# Side-chain changes in a minibinder against a DUF192 domain-containing protein

The target was a DUF192 domain-containing protein from Betaproteobacteria.

Target sequence: MPPLDGLTVRRAERWRDRLRGLLFSPPPAPGQALLITPCAAVHTAFMRYPIDVVFLDRRGSVRKVARALPPWRIAICVGARHTLELAAGEARRLGLTPGRTLPRRLLHHHPESSQ

Starting binder sequence: NSPEADKVFKQMSPEMRKAYLLARALAIKHGKTINLRMIFPVKAKKGIDFYVLDIRFNPDGTVQAKKTKIN

The predicted pose of the binder on its target:
Amino acid sequence: MPPLDGLTVRRAERWRDRLRGLLFSPPPAPGQALLITPCAAVHTAFMRYPIDVVFLDRRGSVRKVARALPPWRIAICVGARHTLELAAGEARRLGLTPGRTLPRRLLHHHPESSQ
Amino acid sequence: NSPEADKVFKQMSPEMRKAYLLARALAIKHGKTINLRMIFPVKAKKGIDFYVLDIRFNPDGTVQAKKTKIN
Repeated sequence: MPPLDGLTVRRAERWRDRLRGLLFSPPPAPGQALLITPCAAVHTAFMRYPIDVVFLDRRGSVRKVARALPPWRIAICVGARHTLELAAGEARRLGLTPGRTLPRRLLHHHPESSQ
Repeated sequence: NSPEADKVFKQMSPEMRKAYLLARALAIKHGKTINLRMIFPVKAKKGIDFYVLDIRFNPDGTVQAKKTKIN
């Protein structure tokens, strides 16, 4: 499995980070992911570019990947606890496929600060 | 349903209502809570205000929504 070297996960706790994954902001940079929790569904209305959406269970195991999800679409993974948003193509580049489990450090469920 | 959930549904476009109803149906069908995030525009006097809308669909069919304005 490809290593997750250089993957940085930011939580969508600040309003600016909420915007970055949903608005007119540019897509996340390579190696950057926005974590949304709790989240099991994402709608891409008003986005201007496709994104990769990775759904994770409570353990951080990948349940579903919506690759290059176009604007004005919805992706749902019933039972997912977390959602990662990445630039289109990044899920494949990083080997984020169903069954892979992300290091727990990347998925802090109680973020005190975004850093 | 929370009051905010009913308000936002009435303001949704047909496309967004379809997504809302699908998520609600799946939460009921699977007996699991579904949390949906979307961008939600609201018409204002001088243009459009944008919100992040977080919607929780419960297994019993009830819905809670939270709207956070984007400045």

All structures and binding outcomes here were predicted by computation, and none was measured.

## Helix 2 and strand 1 of the binder

The first step was E15N, in helix 2, where the glutamate had no steady contact with the target. With E15N, predicted binding improved greatly, and this variant became the incumbent, the design on which further changes were made. N15 hydrogen-bonded to target H43 and to the backbone of target W72, and also packed against that tryptophan. Binder A19 gained contact with H43. The short, neutral amide probably suited this spot because it can donate hydrogen bonds as well as accept them, which a charged glutamate cannot.

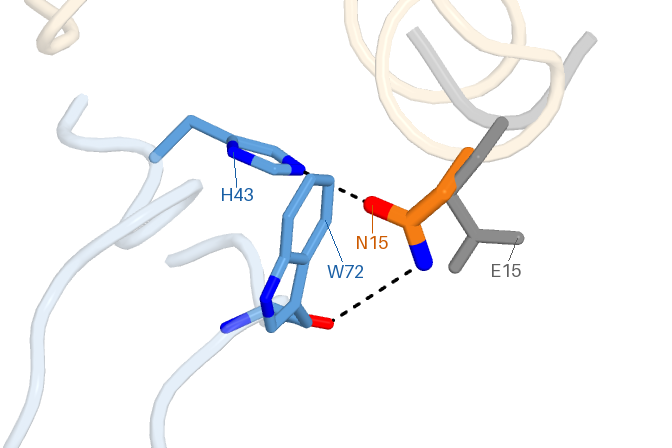
E15N beside target H43 and W72, with the old side chain in gray, the new one in orange and the target residues in blue. Only one of the repeated predictions is pictured each time, with dashes for its possible hydrogen bonds; the description keeps to bonds found in a majority of the models.

Next came P41F, in strand 1, at a proline that rested against target F46. The predicted interaction suffered badly. The phenylalanine still touched F46, so the contacts alone did not explain the loss, though a large ring may have been hard to accommodate there.

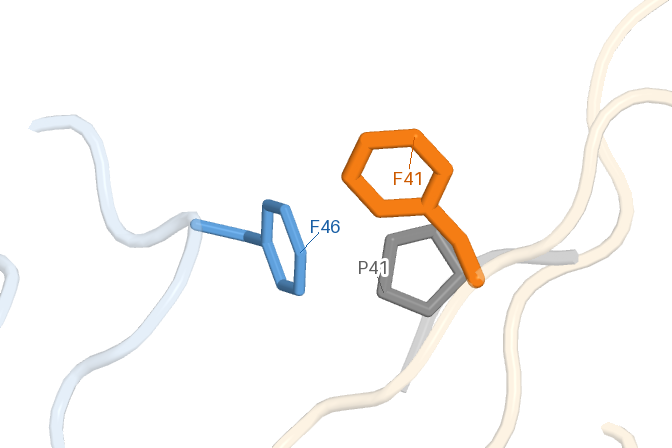
P41F shown with target F46.

L36T replaced a strand 1 leucine that packed against target A41 and V42. The computed binding call was a large loss, and the variant could not be placed reliably on the target. Threonine is shorter, more polar and branched close to the backbone, so it probably could not reproduce leucine's fit on this nonpolar patch.

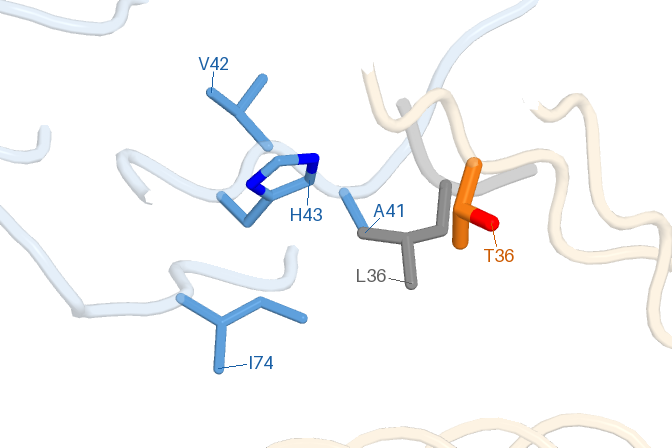
L36T with target A41, V42, H43 and I74.

One position earlier, N35M changed an asparagine that touched target P38 and formed backbone hydrogen bonds with target A40 and A41. With methionine there, modelled binding weakened. Those contacts all survived, but binder R37 now lay near the like-charged target R18, and binder I70 lost contact with target R16. The cost may have come from these indirect shifts.

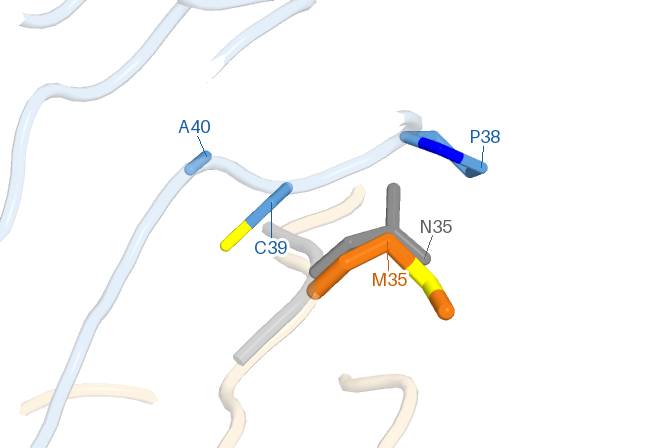
N35M alongside target P38, C39 and A40.

P41G returned to the binder proline that lay against target F46. The predicted interaction benefited, and P41G joined E15N in the incumbent. Glycine only grazed F46, but binder F50 moved from target F24 onto F46, and binder T68 reached target W15. Meanwhile, binder M16 lost contact with target F46, as did binder I70 with target R16. Removing the proline ring plausibly gave the surrounding residues room or flexibility to settle differently, consistent with the poor result for bulky phenylalanine.

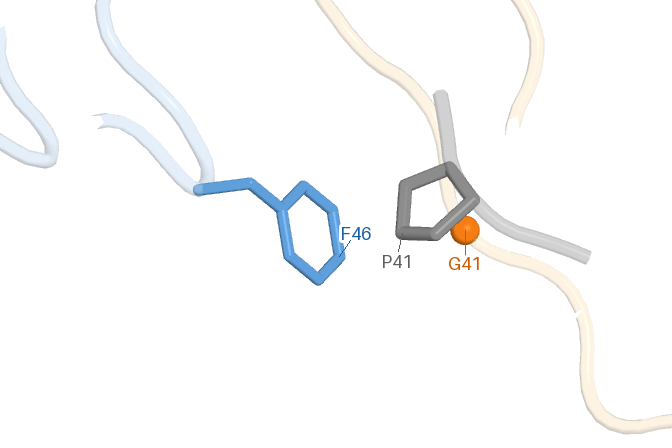
P41G next to target F46.

## Side chains facing the target's strands and nearby loops

M16Y altered a helix 2 methionine that leaned on target W72. The predicted result was a heavy loss, with no dependable bound arrangement. A rigid tyrosine ring may not have fitted a space that flexible methionine could bend into.

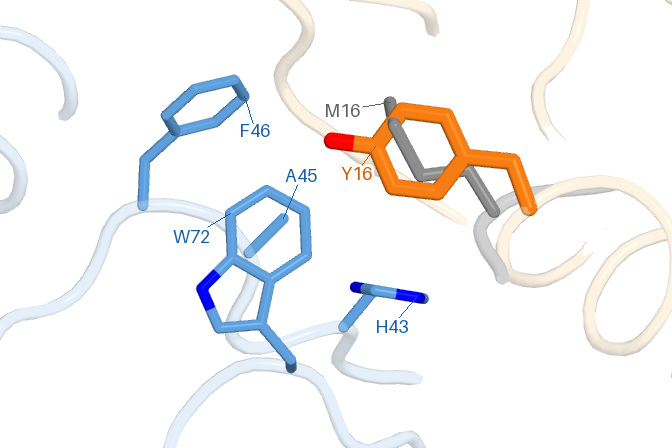
M16Y among target H43, A45, F46 and W72.

Farther along that helix, A23E replaced an alanine that just brushed target I76. With A23E, computed binding weakened sharply, and the model gave no trustworthy placement. The likely problem was a carboxylate pressed against a hydrophobic surface, where it would shed water with little in return.

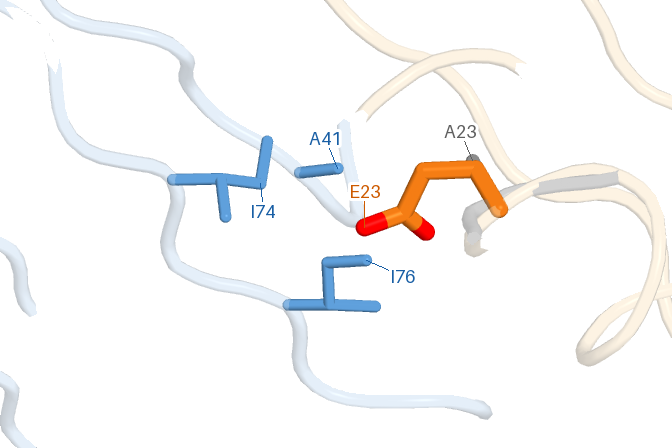
A23E laid onto the earlier design's pose, with target A41, I74 and I76.

L36P was another change to the strand 1 leucine that contacted target A41 and V42. The modelled interaction suffered severely. Proline touched target A41, V42, H43 and I74, but the binder shifted position. Binder N15 lost its hydrogen bonds to target H43 and W72, and binder A19 came away from H43. New contacts from binder N15, M16 and I34 to target R73, I74 and I76, respectively, did not compensate. Proline is poorly suited to strands and probably disturbed the seating that leucine supported.

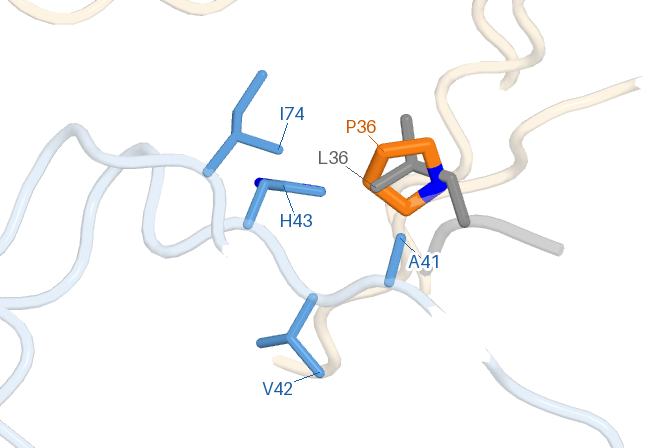
L36P with target A41, V42, H43 and I74.

I39E changed a strand 1 isoleucine nestled against target L22, L23 and F46. The binding prediction was a large loss, and no reliable complex emerged. The isoleucine's partners were all hydrophobic, so burying a charge among them was probably costly.

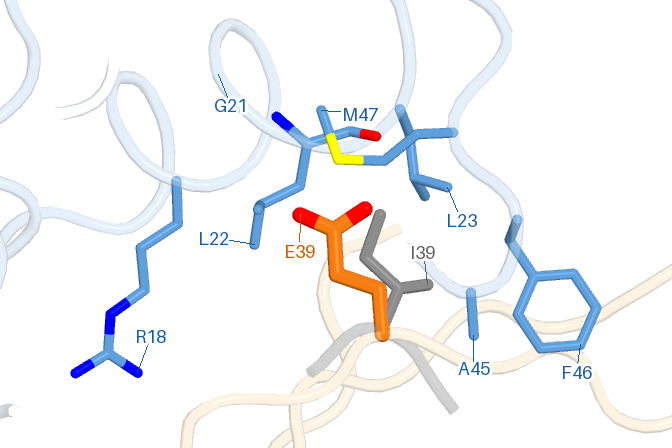
I39E superimposed on the earlier design's pose, with target residues including L22, L23, F46 and M47.

A23V revisited the helix 2 alanine at the edge of target I76. With valine, predicted binding improved, and the incumbent now carried E15N, P41G and A23V. V23 packed against I76, while binder M16 regained target F46 and binder I34 picked up target V78. A modestly larger nonpolar side chain seemed to fill space that alanine left open, without glutamate's charge.

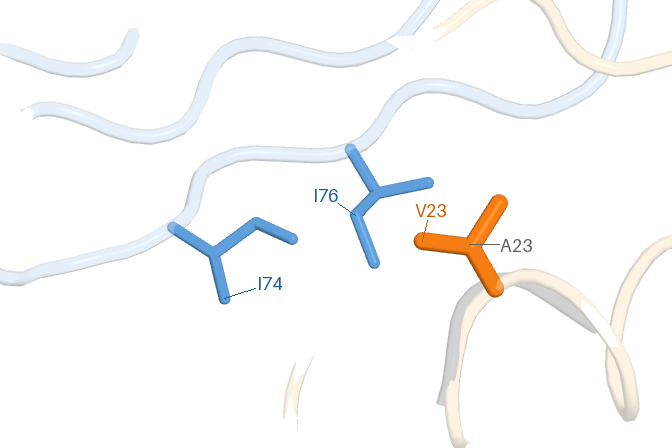
A23V facing target I74 and I76.

## The surface around target L23, H43 and F46

I39M replaced the binder isoleucine that, in this incumbent, contacted target L23 and F46. The computed interaction was essentially unaffected, and the incumbent kept isoleucine. Methionine reached the same partners, suggesting that the site accepted another hydrophobic side chain of similar volume.

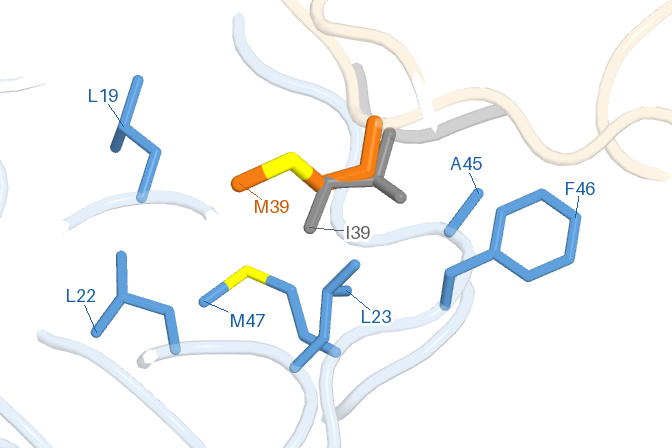
I39M with nearby target residues, including L23 and F46.

N15L removed the helix 2 amide that hydrogen-bonded to target H43 and the backbone of target W72. The modelled binding call was a loss. Leucine lay against W72 but could not form those bonds, and binder M16 lost its contact with target F46. Since leucine and asparagine have similar shapes, the comparison pointed to the polar bonds as the useful feature.

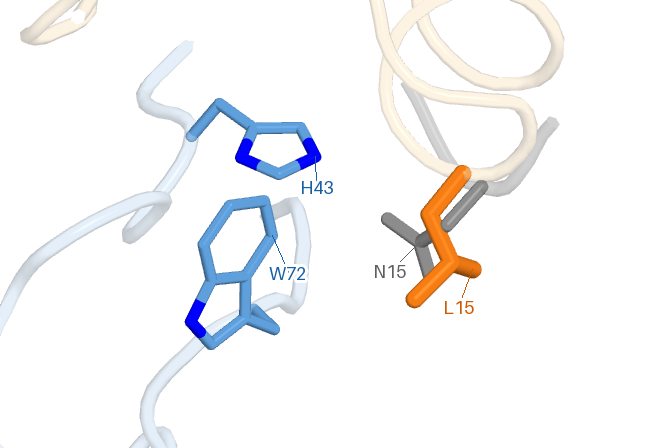
N15L beside target H43 and W72.

The next step, I39W, again changed the strand 1 residue lying on target L23 and F46. With tryptophan, predicted binding weakened. The ring kept both partners and added target L19 and M47, while binder I70 touched target R16. The wider contact did not account for the decline, but the ring may have been too bulky to sit comfortably where isoleucine and methionine fitted.

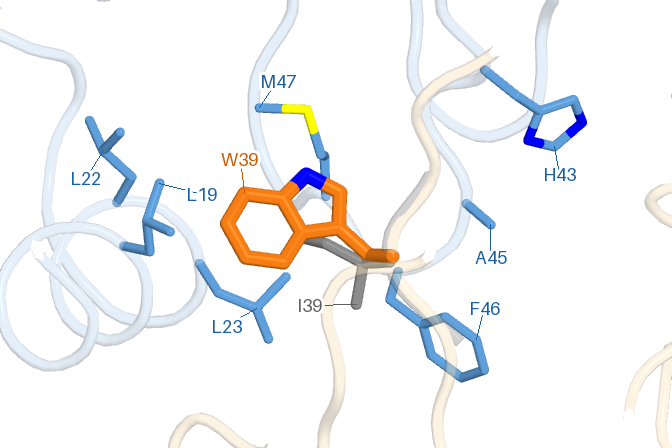
I39W among target residues including L19, L23, F46 and M47.

L36F put an aromatic ring in place of the binder leucine on target A41 and V42. The interaction suffered in the prediction. Phenylalanine kept A41 and reached target H43 and I74, but gave up V42. Together with threonine and proline, this suggested that the site depended on leucine's particular shape as well as its hydrophobicity.

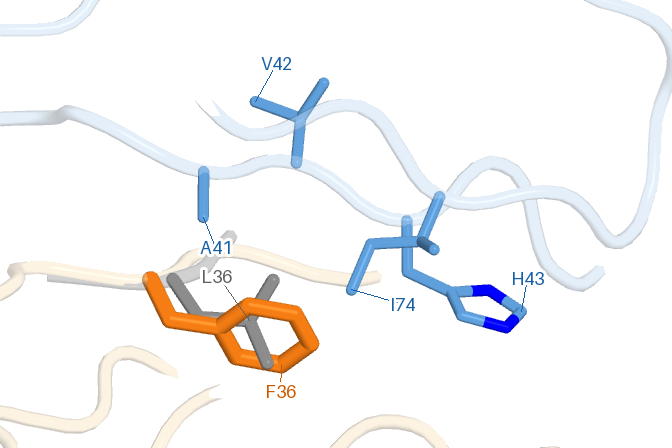
L36F against target A41, V42, H43 and I74.

## The binder's N terminus, helix 2 and strand 2

N1D changed the binder's first residue, which sat in a loop and had no lasting contact with the target. The computed call was no real change, so it was not carried forward. Aspartate also found no partner, and its charge was presumably too far from the interface to matter.

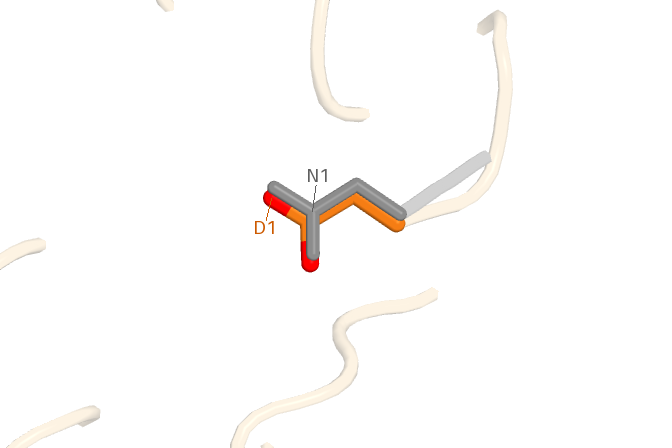
N1D, with no target residue close enough to be drawn.

N15F replaced the binder asparagine bonded to target H43 and the W72 backbone. With N15F, modelled binding fell steeply, and the binder's position on the target became uncertain. Like leucine, phenylalanine lacks the amide needed for those bonds, and its greater bulk may explain why it fared even worse.

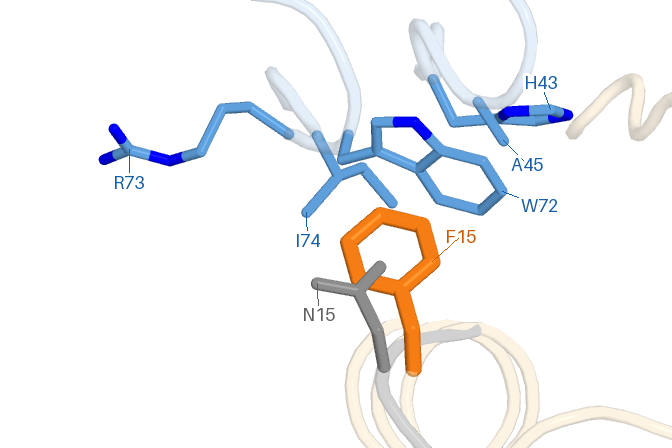
N15F with target H43, A45, W72, R73 and I74.

L22V shortened a helix 2 leucine that rested on target I76. The predicted interaction was about the same, and leucine stayed. Valine made only glancing contact with I76, which may have mattered little because binder V23 and L26 also covered that residue in the incumbent.

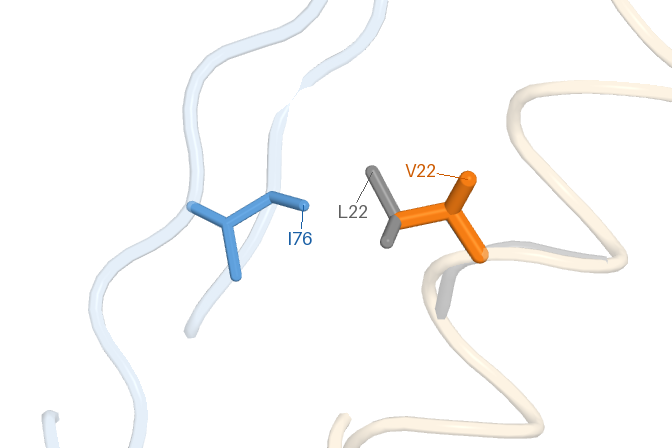
L22V next to target I76.

D54S removed a negative charge from strand 2, at a position with no persistent target contact. The predicted call was no appreciable change, and the incumbent stood. Serine did not engage the target either, which probably explained the indifference.

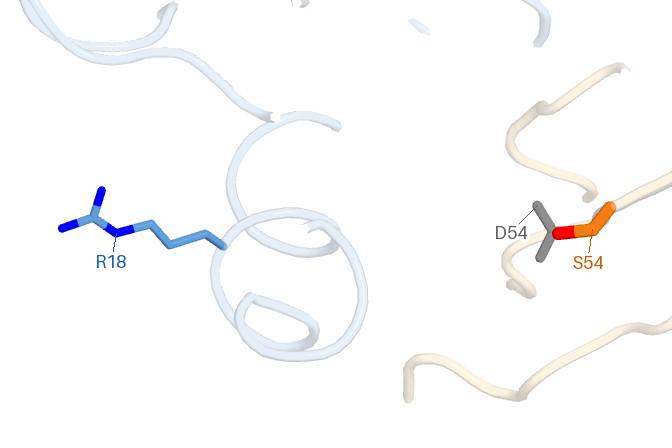
D54S shown with target R18.

## The whole interface

The best design overall carried E15N, P41G and A23V, and it was predicted to bind far better than the starting design, with a confidently modelled interface.

Final binder sequence: NSPEADKVFKQMSPNMRKAYLLVRALAIKHGKTINLRMIFGVKAKKGIDFYVLDIRFNPDGTVQAKKTKIN

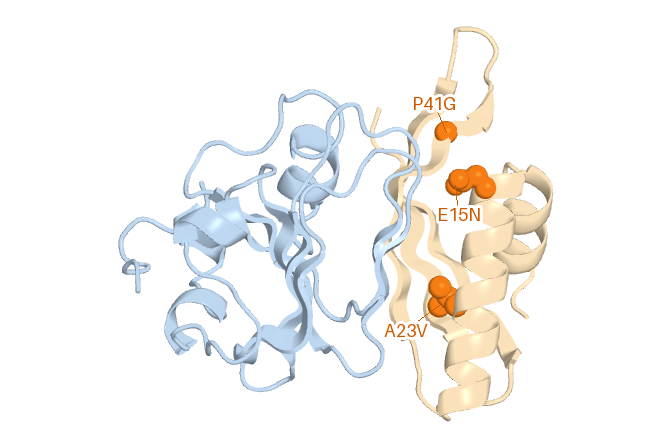
The final complex, with the target in pale blue, the binder in pale orange and the side chains that differ from the start as orange spheres.

The predictions favored a binder strand paired with the target's backbone, with binder N35 and R37 hydrogen-bonding along target A40, A41 and H43. On that strand, position 36 did best as leucine against target A41 and V42. Position 39 suited a medium-sized hydrophobic residue, isoleucine or methionine, against target L23 and F46. Glycine was preferred at binder position 41, with binder F50 covering target F46.

On helix 2, the predictions favored asparagine at position 15 for hydrogen bonds to target H43 and W72, methionine over tyrosine at 16 against target A45, F46 and W72, and a small nonpolar valine at 23 against target I76. Binder L26, H30 and I34 extended the packing to target V78, while binder positions 1, 22 and 54 tolerated the changes tried.

The binder changes to avoid, by these predictions, were negative charge at 23 or 39, large aromatic rings at 15, 16, 36, 39 or 41, threonine or proline at 36, and nonpolar replacements for the asparagines at 15 and 35.